Scientist: The target is a HigA2-like helix-turn-helix domain-containing protein from unclassified Elusimicrobiota: MMFSPEEAQTIRNRRVKSPRPPRIQQDLLEARQLKDRLEKTPGLTKTALAAELGISRFELILRLNLLRLAPEIQAEIAAMPPSVSVRCQISKRALRNIAVISDSARQKIEFNRLLGSEG

The starting nanobody, numbered sequentially like the target, is: QVQLVESVGGLVQPGDSLRLSCAASGPDFDDYNFAWFRQVPGKEREFVSHIRVKGLSAYADSVEGRFTISRDSAKRTVYLQMNTLAPEDTAAYYCAAVLRENFRLRRPEVYASWGQGTLVTVSS

The predicted pose of the binder on its target:
Amino acid sequence: MMFSPEEAQTIRNRRVKSPRPPRIQQDLLEARQLKDRLEKTPGLTKTALAAELGISRFELILRLNLLRLAPEIQAEIAAMPPSVSVRCQISKRALRNIAVISDSARQKIEFNRLLGSEG
Amino acid sequence: QVQLVESVGGLVQPGDSLRLSCAASGPDFDDYNFAWFRQVPGKEREFVSHIRVKGLSAYADSVEGRFTISRDSAKRTVYLQMNTLAPEDTAAYYCAAVLRENFRLRRPEVYASWGQGTLVTVSS
Repeated sequence: MMFSPEEAQTIRNRRVKSPRPPRIQQDLLEARQLKDRLEKTPGLTKTALAAELGISRFELILRLNLLRLAPEIQAEIAAMPPSVSVRCQISKRALRNIAVISDSARQKIEFNRLLGSEG
Repeated sequence: QVQLVESVGGLVQPGDSLRLSCAASGPDFDDYNFAWFRQVPGKEREFVSHIRVKGLSAYADSVEGRFTISRDSAKRTVYLQMNTLAPEDTAAYYCAAVLRENFRLRRPEVYASWGQGTLVTVSS
């Protein structure tokens, strides 16, 4: 089976991955939605919401902890553009570890260090 | 591509302050991360500070607490406020820019655009 020049170019172009939002941006958006759900739904507990989501209450708390990131860090994450580069992916575990640091100045130092890593 | 022009530096005394500016021309100022680097003749360029598109900043240990980077979208300008200057701060200072999807901002090789540099001399 032979392809036309246009079809061959289309096949070659499929190797180029489509840009995707960074995973941690989606995680932050989810955390905001979960917090809104808890605040706006009278009587909803974290235990009930976790059960609804099919996750442990502990996992729900870990997701919500992203909201402890300093406002400047949250703004930078929200502004990250879509990317095809694996080097642009920031570890969810590393970000969760930063989020529990109580001092926001130290959070910013650690976040900048995380962004400076190879990957 | 963004083009960068640093303000005139200066000759100052130890303990003095100086503010550098970097005028950015070209499209989409808000799409760029900016940084300041400095270089003493015979040495490699040294990271000083960077600022991301939403204002998150970072500093080299040697300047933390003394220098402040800022950006002004209305003026399309990046600033470096240098306080408590010391002789070891003597260098050529360079403004640099890279598109916002880049994360390795302490590394000079990631920057696509550079200013011409401006000399800051701190002498006794």

All structures and binding effects here are computed, not measured.

Is binding to the target preserved in the K54A mutant?

Colleague: Preserved and improved, by prediction. In the binder's CDR2, Lys54 lies against Ala75, Glu76 and Ala79 of a target helix. Alanine touches only Ala75, and the loop's backbone hydrogen bonds to Glu76 disappear, so the contacts don't explain the gain. K54A enters the working design.

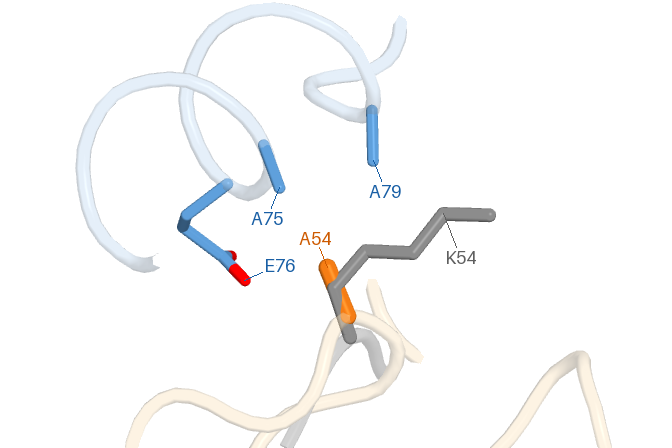
K54A beside target Ala75, Glu76 and Ala79, with the old side chain gray, the new one orange and target residues blue. These views use one predicted model apiece and draw its polar contacts as dashes; the text follows the consensus of the predictions, so the two can differ.

Scientist: In short, what is the expected effect of L56I/S57T/F103A?

Colleague: It's expected to diminish binding greatly. Binder Leu56 nestles among target Glu72, Glu76, Lys108, Phe111 and Asn112, Ser57's backbone hydrogen-bonds to that asparagine, and Phe103 in CDR3 meets target Leu115. The mutant has no reliable bound structure, and no single mutation can be blamed.

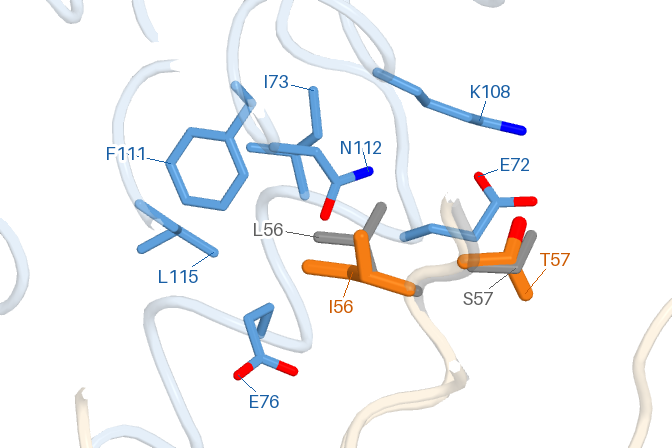
L56I/S57T overlaid on the earlier pose, near target Glu76, Phe111 and Asn112.

Scientist: If the A58L mutant were built, would it beat the working design?

Colleague: Probably not; it's predicted to fall short. Binder Ala58 rests against target Asn112. With leucine the binder's placement becomes uncertain, perhaps because there is little room for a larger side chain beside that helix.

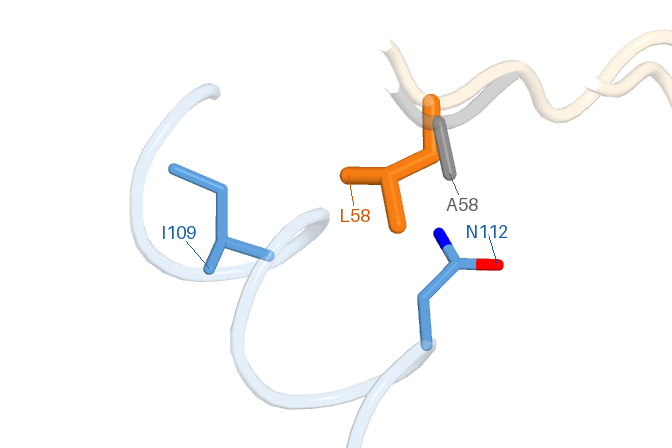
A58L beside target Ile109 and Asn112.

Scientist: Would H50D/L56F/S57L compromise the binder's hold?

Colleague: Yes, severely, in the prediction. Binder His50 only grazes target Asn112, while Leu56 and Ser57 engage it directly. No convincing pose emerges for the mutant. Two bulkier side chains may crowd the target helices, though the new negative charge could also contribute.

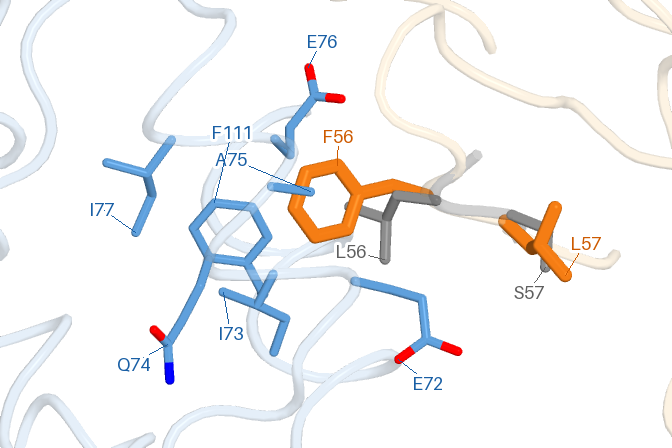
L56F/S57L overlaid on the earlier pose, near target Glu72, Glu76 and Phe111.

Scientist: Is binding preserved with E101A/F103Y?

Colleague: No, predicted binding is reduced. Binder Glu101 just brushes target Pro81, and Phe103 makes a nonpolar contact with target Leu115. Tyrosine's hydroxyl may fit poorly there, but the mutant's pose is uncertain and the two effects can't be separated.

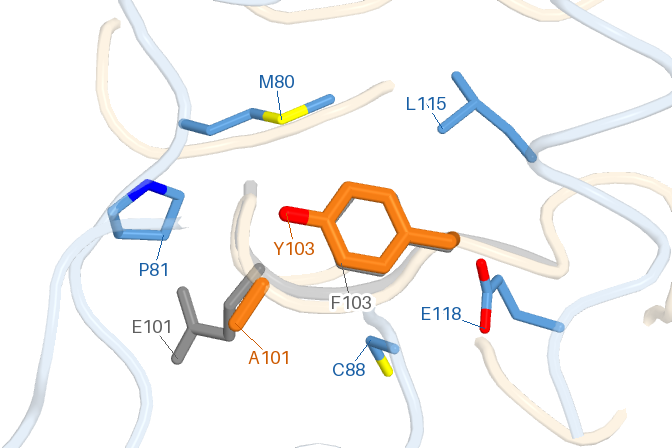
E101A/F103Y near target Pro81, Cys88 and Leu115.

Scientist: What should R52V do to binding?

Colleague: It's expected to weaken it sharply. Binder Arg52 lies against target Glu76 and Leu115, forming a salt bridge with the glutamate. Valine has neither the reach nor the charge, and no dependable pose remains. This working design seems to rely on those contacts.

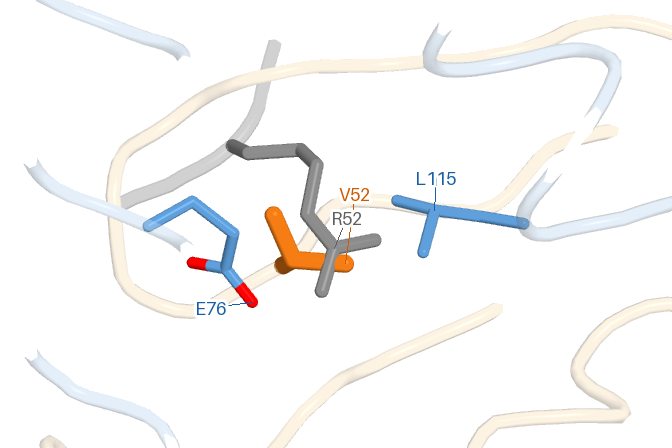
R52V beside target Glu76 and Leu115.

Scientist: Would an L56K/R104W mutant outdo the working design?

Colleague: Probably not; it's predicted to fall far short. Lysine puts a charge where binder Leu56 meets target Phe111 and Lys108, while tryptophan replaces an arginine that hydrogen-bonds to the backbone of target Gly119. Either could explain why the mutant can't be placed reliably.

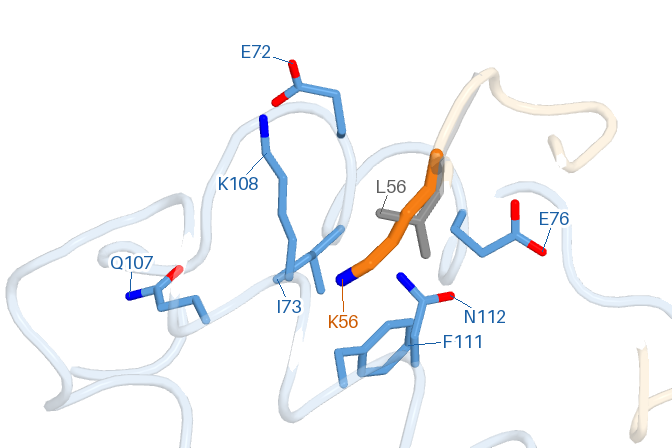
L56K overlaid on the earlier pose, near target Glu76, Lys108 and Phe111.

Scientist: Is F103R likely to compromise the hold?

Colleague: Unlikely; the modelled hold tightens. Arginine keeps phenylalanine's contact with target Leu115 and adds a hydrogen bond to the backbone of target Cys88, so a long stem with a polar tip seems to suit this spot. Binder Ala54 now engages target Glu76, while binder Arg52 trades its salt bridge for a hydrogen bond to target Asn112. F103R is carried forward.

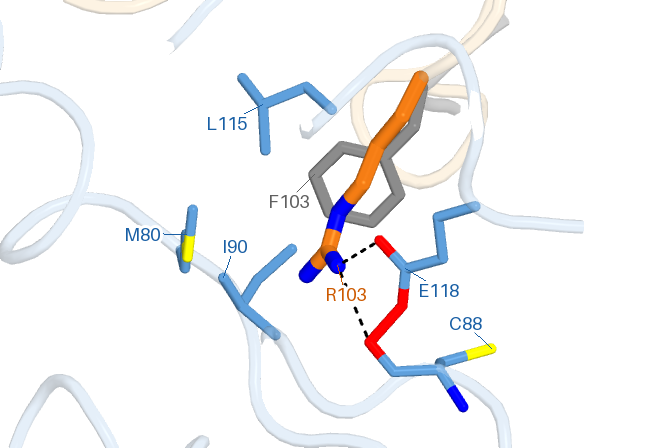
F103R near target Met80, Cys88 and Leu115.

Scientist: Does R100P/N102F preserve binding?

Colleague: No, it's predicted to drop. Binder Arg100 hydrogen-bonds to the backbone of target Ala79; proline can't, and leans on target Pro81 instead. Neither asparagine nor phenylalanine at 102 makes a lasting contact. CDR2 gains backbone bonds to target Glu76, so the contacts give no clear explanation.

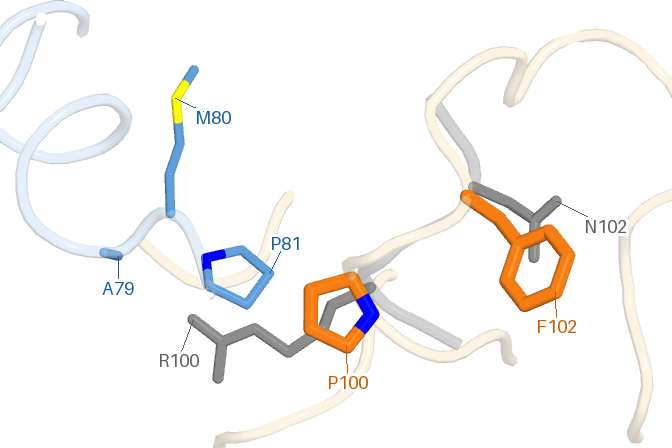
R100P/N102F near target Ala79, Met80 and Pro81.

Scientist: Briefly, what is expected of R52G/E101N/R104G?

Colleague: Enhanced binding is expected. Gly52 gives up nearly all of arginine's contacts, while Asn101 reaches target Cys88. Binder Arg104 had touched target Gly116 and Glu118; glycine instead bonds backbone to backbone with target Leu115 and Ser117. Its flexibility may let CDR3 lie closer, though no mutation is isolated. All three join the working design.

Scientist: How does that square with R52V?

Colleague: The setting differs. Binder Arg52 has already lost its salt bridge, and new contacts may compensate for removing it, including binder Val53 with target Glu76 and Ala79, and binder Asp31 with target Pro81.

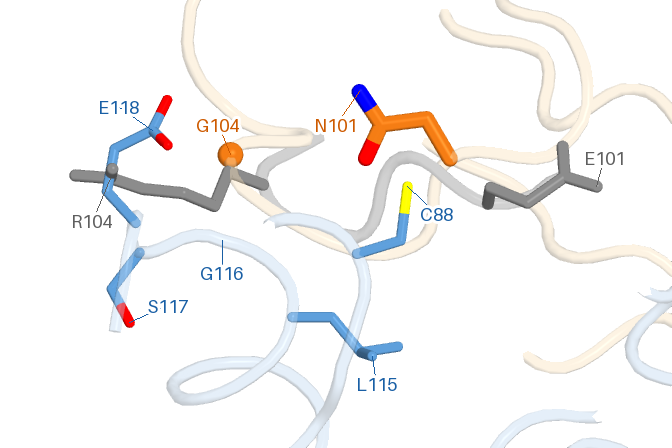
E101N/R104G near target Cys88, Leu115 and Ser117, with the old binder overlaid on the new pose.

Scientist: If built, would N102W/R107V beat the working design?

Colleague: Most likely, yes, going by the prediction. Binder Asn102 touches only target Met80, whereas tryptophan spreads across target Pro22, Met80, Pro81, Ser83, Cys88 and Ile90. Covering that largely nonpolar patch plausibly helps. Val107 loses arginine's salt bridge to target Glu118, but binder Leu105 and Arg106 gain backbone bonds to target Gly116, so either mutation may contribute. Both are kept.

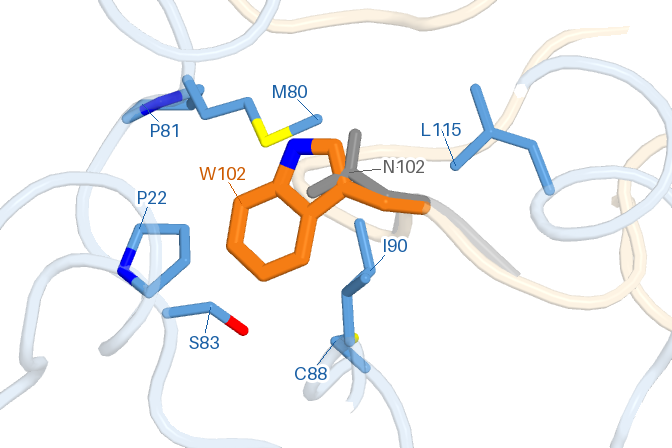
N102W among target Pro22, Met80, Pro81, Cys88 and Ile90.

Scientist: Would R103I loosen the hold?

Colleague: Yes, that's the prediction. Binder Arg103 now hydrogen-bonds to the target backbone at Gln89, Leu114 and Ser117, and to Ser117's side chain. Isoleucine touches target Cys88 and Ile90 but can't donate those bonds, which probably explains the decline. Binder Leu105 also loses its bond to target Gly116.

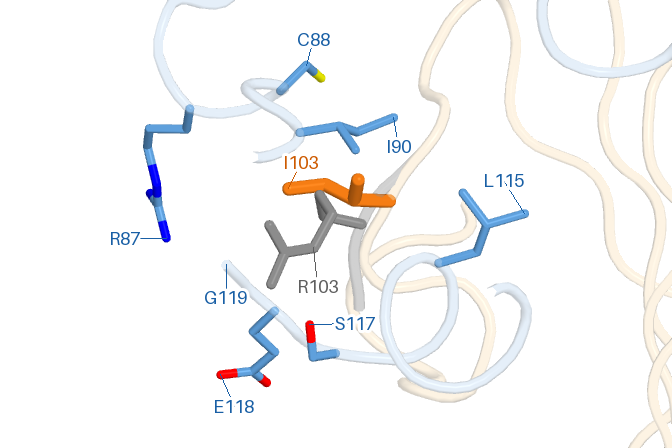
R103I near target Cys88, Ile90 and Ser117.

Scientist: Is binding preserved in V53Y/L56Y?

Colleague: No, computed binding falls steeply. Both binder residues bond to target Glu76 through their backbones, with Val53 against target Ala79 and Leu56 between the helices. Bulky tyrosines might push the loop away, but there is no trustworthy pose to show it.

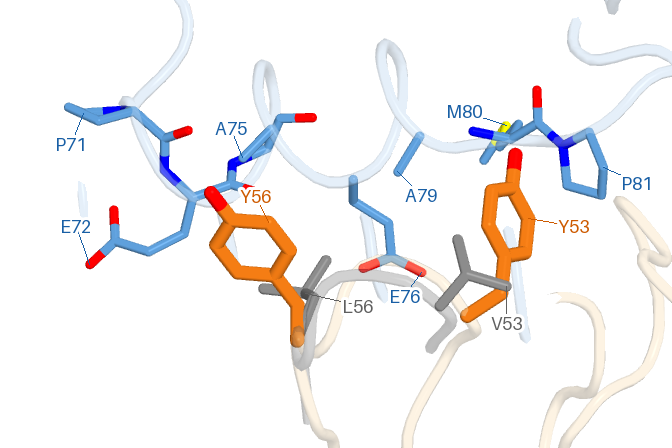
V53Y/L56Y overlaid on the earlier pose, near target Glu72, Glu76 and Ala79.

Scientist: What is the expected effect of L56S?

Colleague: Much weaker binding is expected. Serine is too small and polar to reproduce leucine's packing against target Phe111 and the side chains of Glu72, Glu76 and Lys108, and the binder finds no settled position. This lone mutation suggests that losing Leu56 also hurts the earlier combinations that replace it.

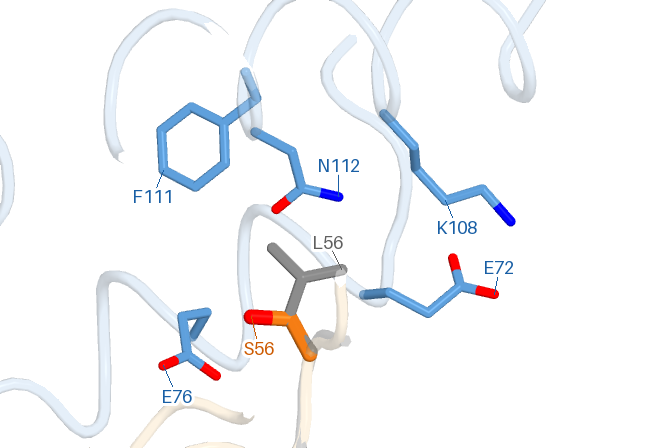
L56S overlaid on the earlier pose, near target Glu72, Glu76, Lys108 and Phe111.

Scientist: Would D31F/R106F bind better than the working design?

Colleague: Probably not; it's predicted to do far worse. Asp31, in the binder's CDR1, touches target Pro81, and Arg106 lies against target Gly116, bonded backbone to backbone. Phenylalanine could in principle keep such contacts, so they don't explain why the pose becomes unreliable.

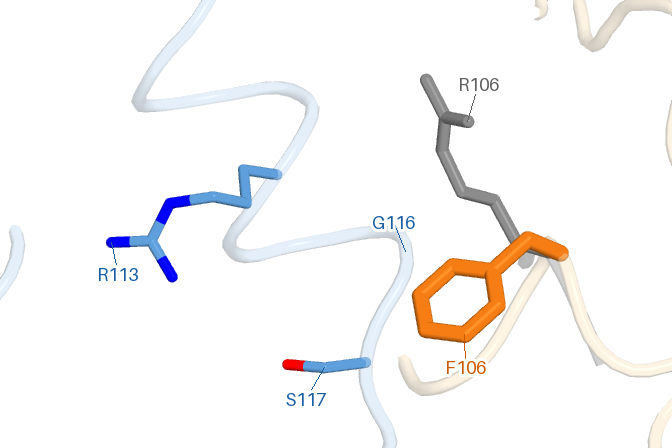
R106F overlaid on the earlier pose, near target Arg113, Gly116 and Ser117.

Scientist: Would R100M compromise the hold?

Colleague: Yes, badly, according to the prediction. Binder Arg100 rests on target Pro81, with a backbone bond to target Ser83. Methionine keeps that bond and shifts to target Pro19, Pro82 and Ser83. Losing the charge or the Pro81 contact may matter, but the contacts don't account for so large a drop.

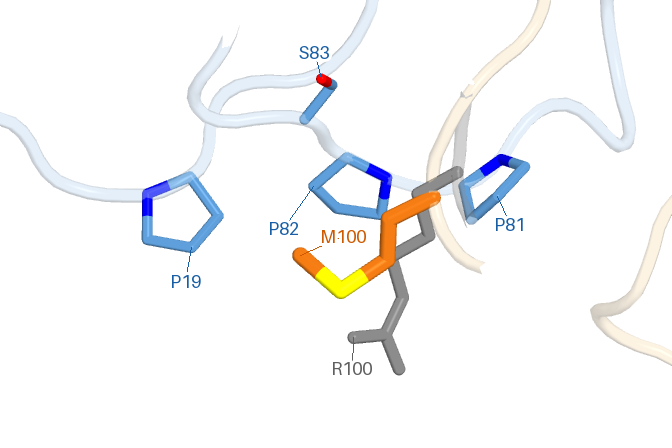
R100M near target Pro19, Pro81, Pro82 and Ser83.

Scientist: Does binding hold up with W102F/V107E?

Colleague: No, it's predicted to be greatly reduced. Phenylalanine may cover less of the patch beneath binder Trp102, and glutamate at 107 could be repelled by target Glu118, which valine only skims. With paired mutations and no credible pose, both remain inferences.

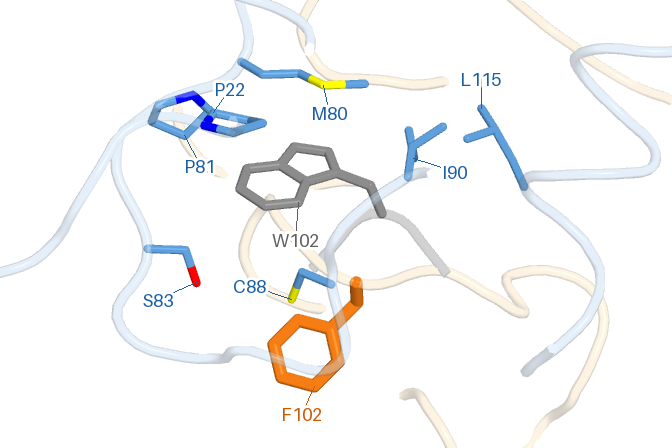
W102F overlaid on the earlier pose, near target Pro22, Met80, Cys88 and Ile90.

Scientist: Which design is best overall?

Colleague: The one carrying R52G/K54A/E101N/N102W/F103R/R104G/R107V, with a confidently modelled interface and far better predicted binding than the start: QVQLVESVGGLVQPGDSLRLSCAASGPDFDDYNFAWFRQVPGKEREFVSHIGVAGLSAYADSVEGRFTISRDSAKRTVYLQMNTLAPEDTAAYYCAAVLRNWRGLRVPEVYASWGQGTLVTVSS

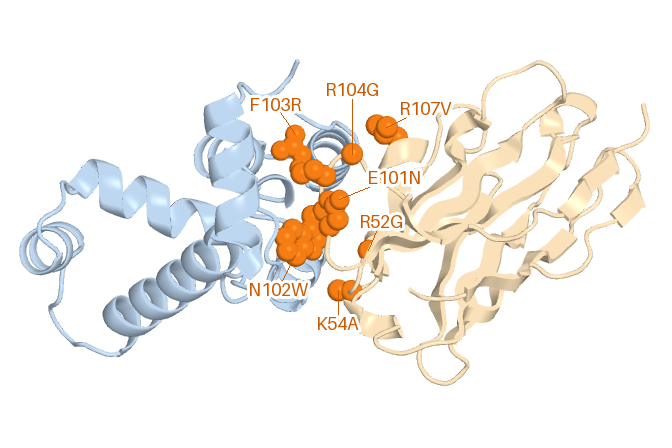
The final complex, with the target pale blue, the binder pale orange and side chains that differ from the start as orange spheres.

Scientist: What does this target want from a binder?

Colleague: The predictions favor a compact CDR2 against the target's helices. Binder Leu56 supplies nonpolar packing beside target Phe111, small alanines suit 54 and 58, and the loop's backbone bonds to target Glu76 and Asn112.

In CDR3, they favor arginine at 100 beside target Pro81, tryptophan at 102 over the nonpolar patch, and arginine at 103 donating hydrogen bonds to the target backbone. Binder Gly104, Leu105 and Arg106 pair their backbones with the target stretch from Leu115 to Ser117.

They argue against replacing binder Leu56, adding bulk to CDR2, or swapping the arginines at 100 and 103 for nonpolar residues. Position 52 needs judging in context: valine is disfavored early, yet glycine is accommodated alongside a remodelled CDR3.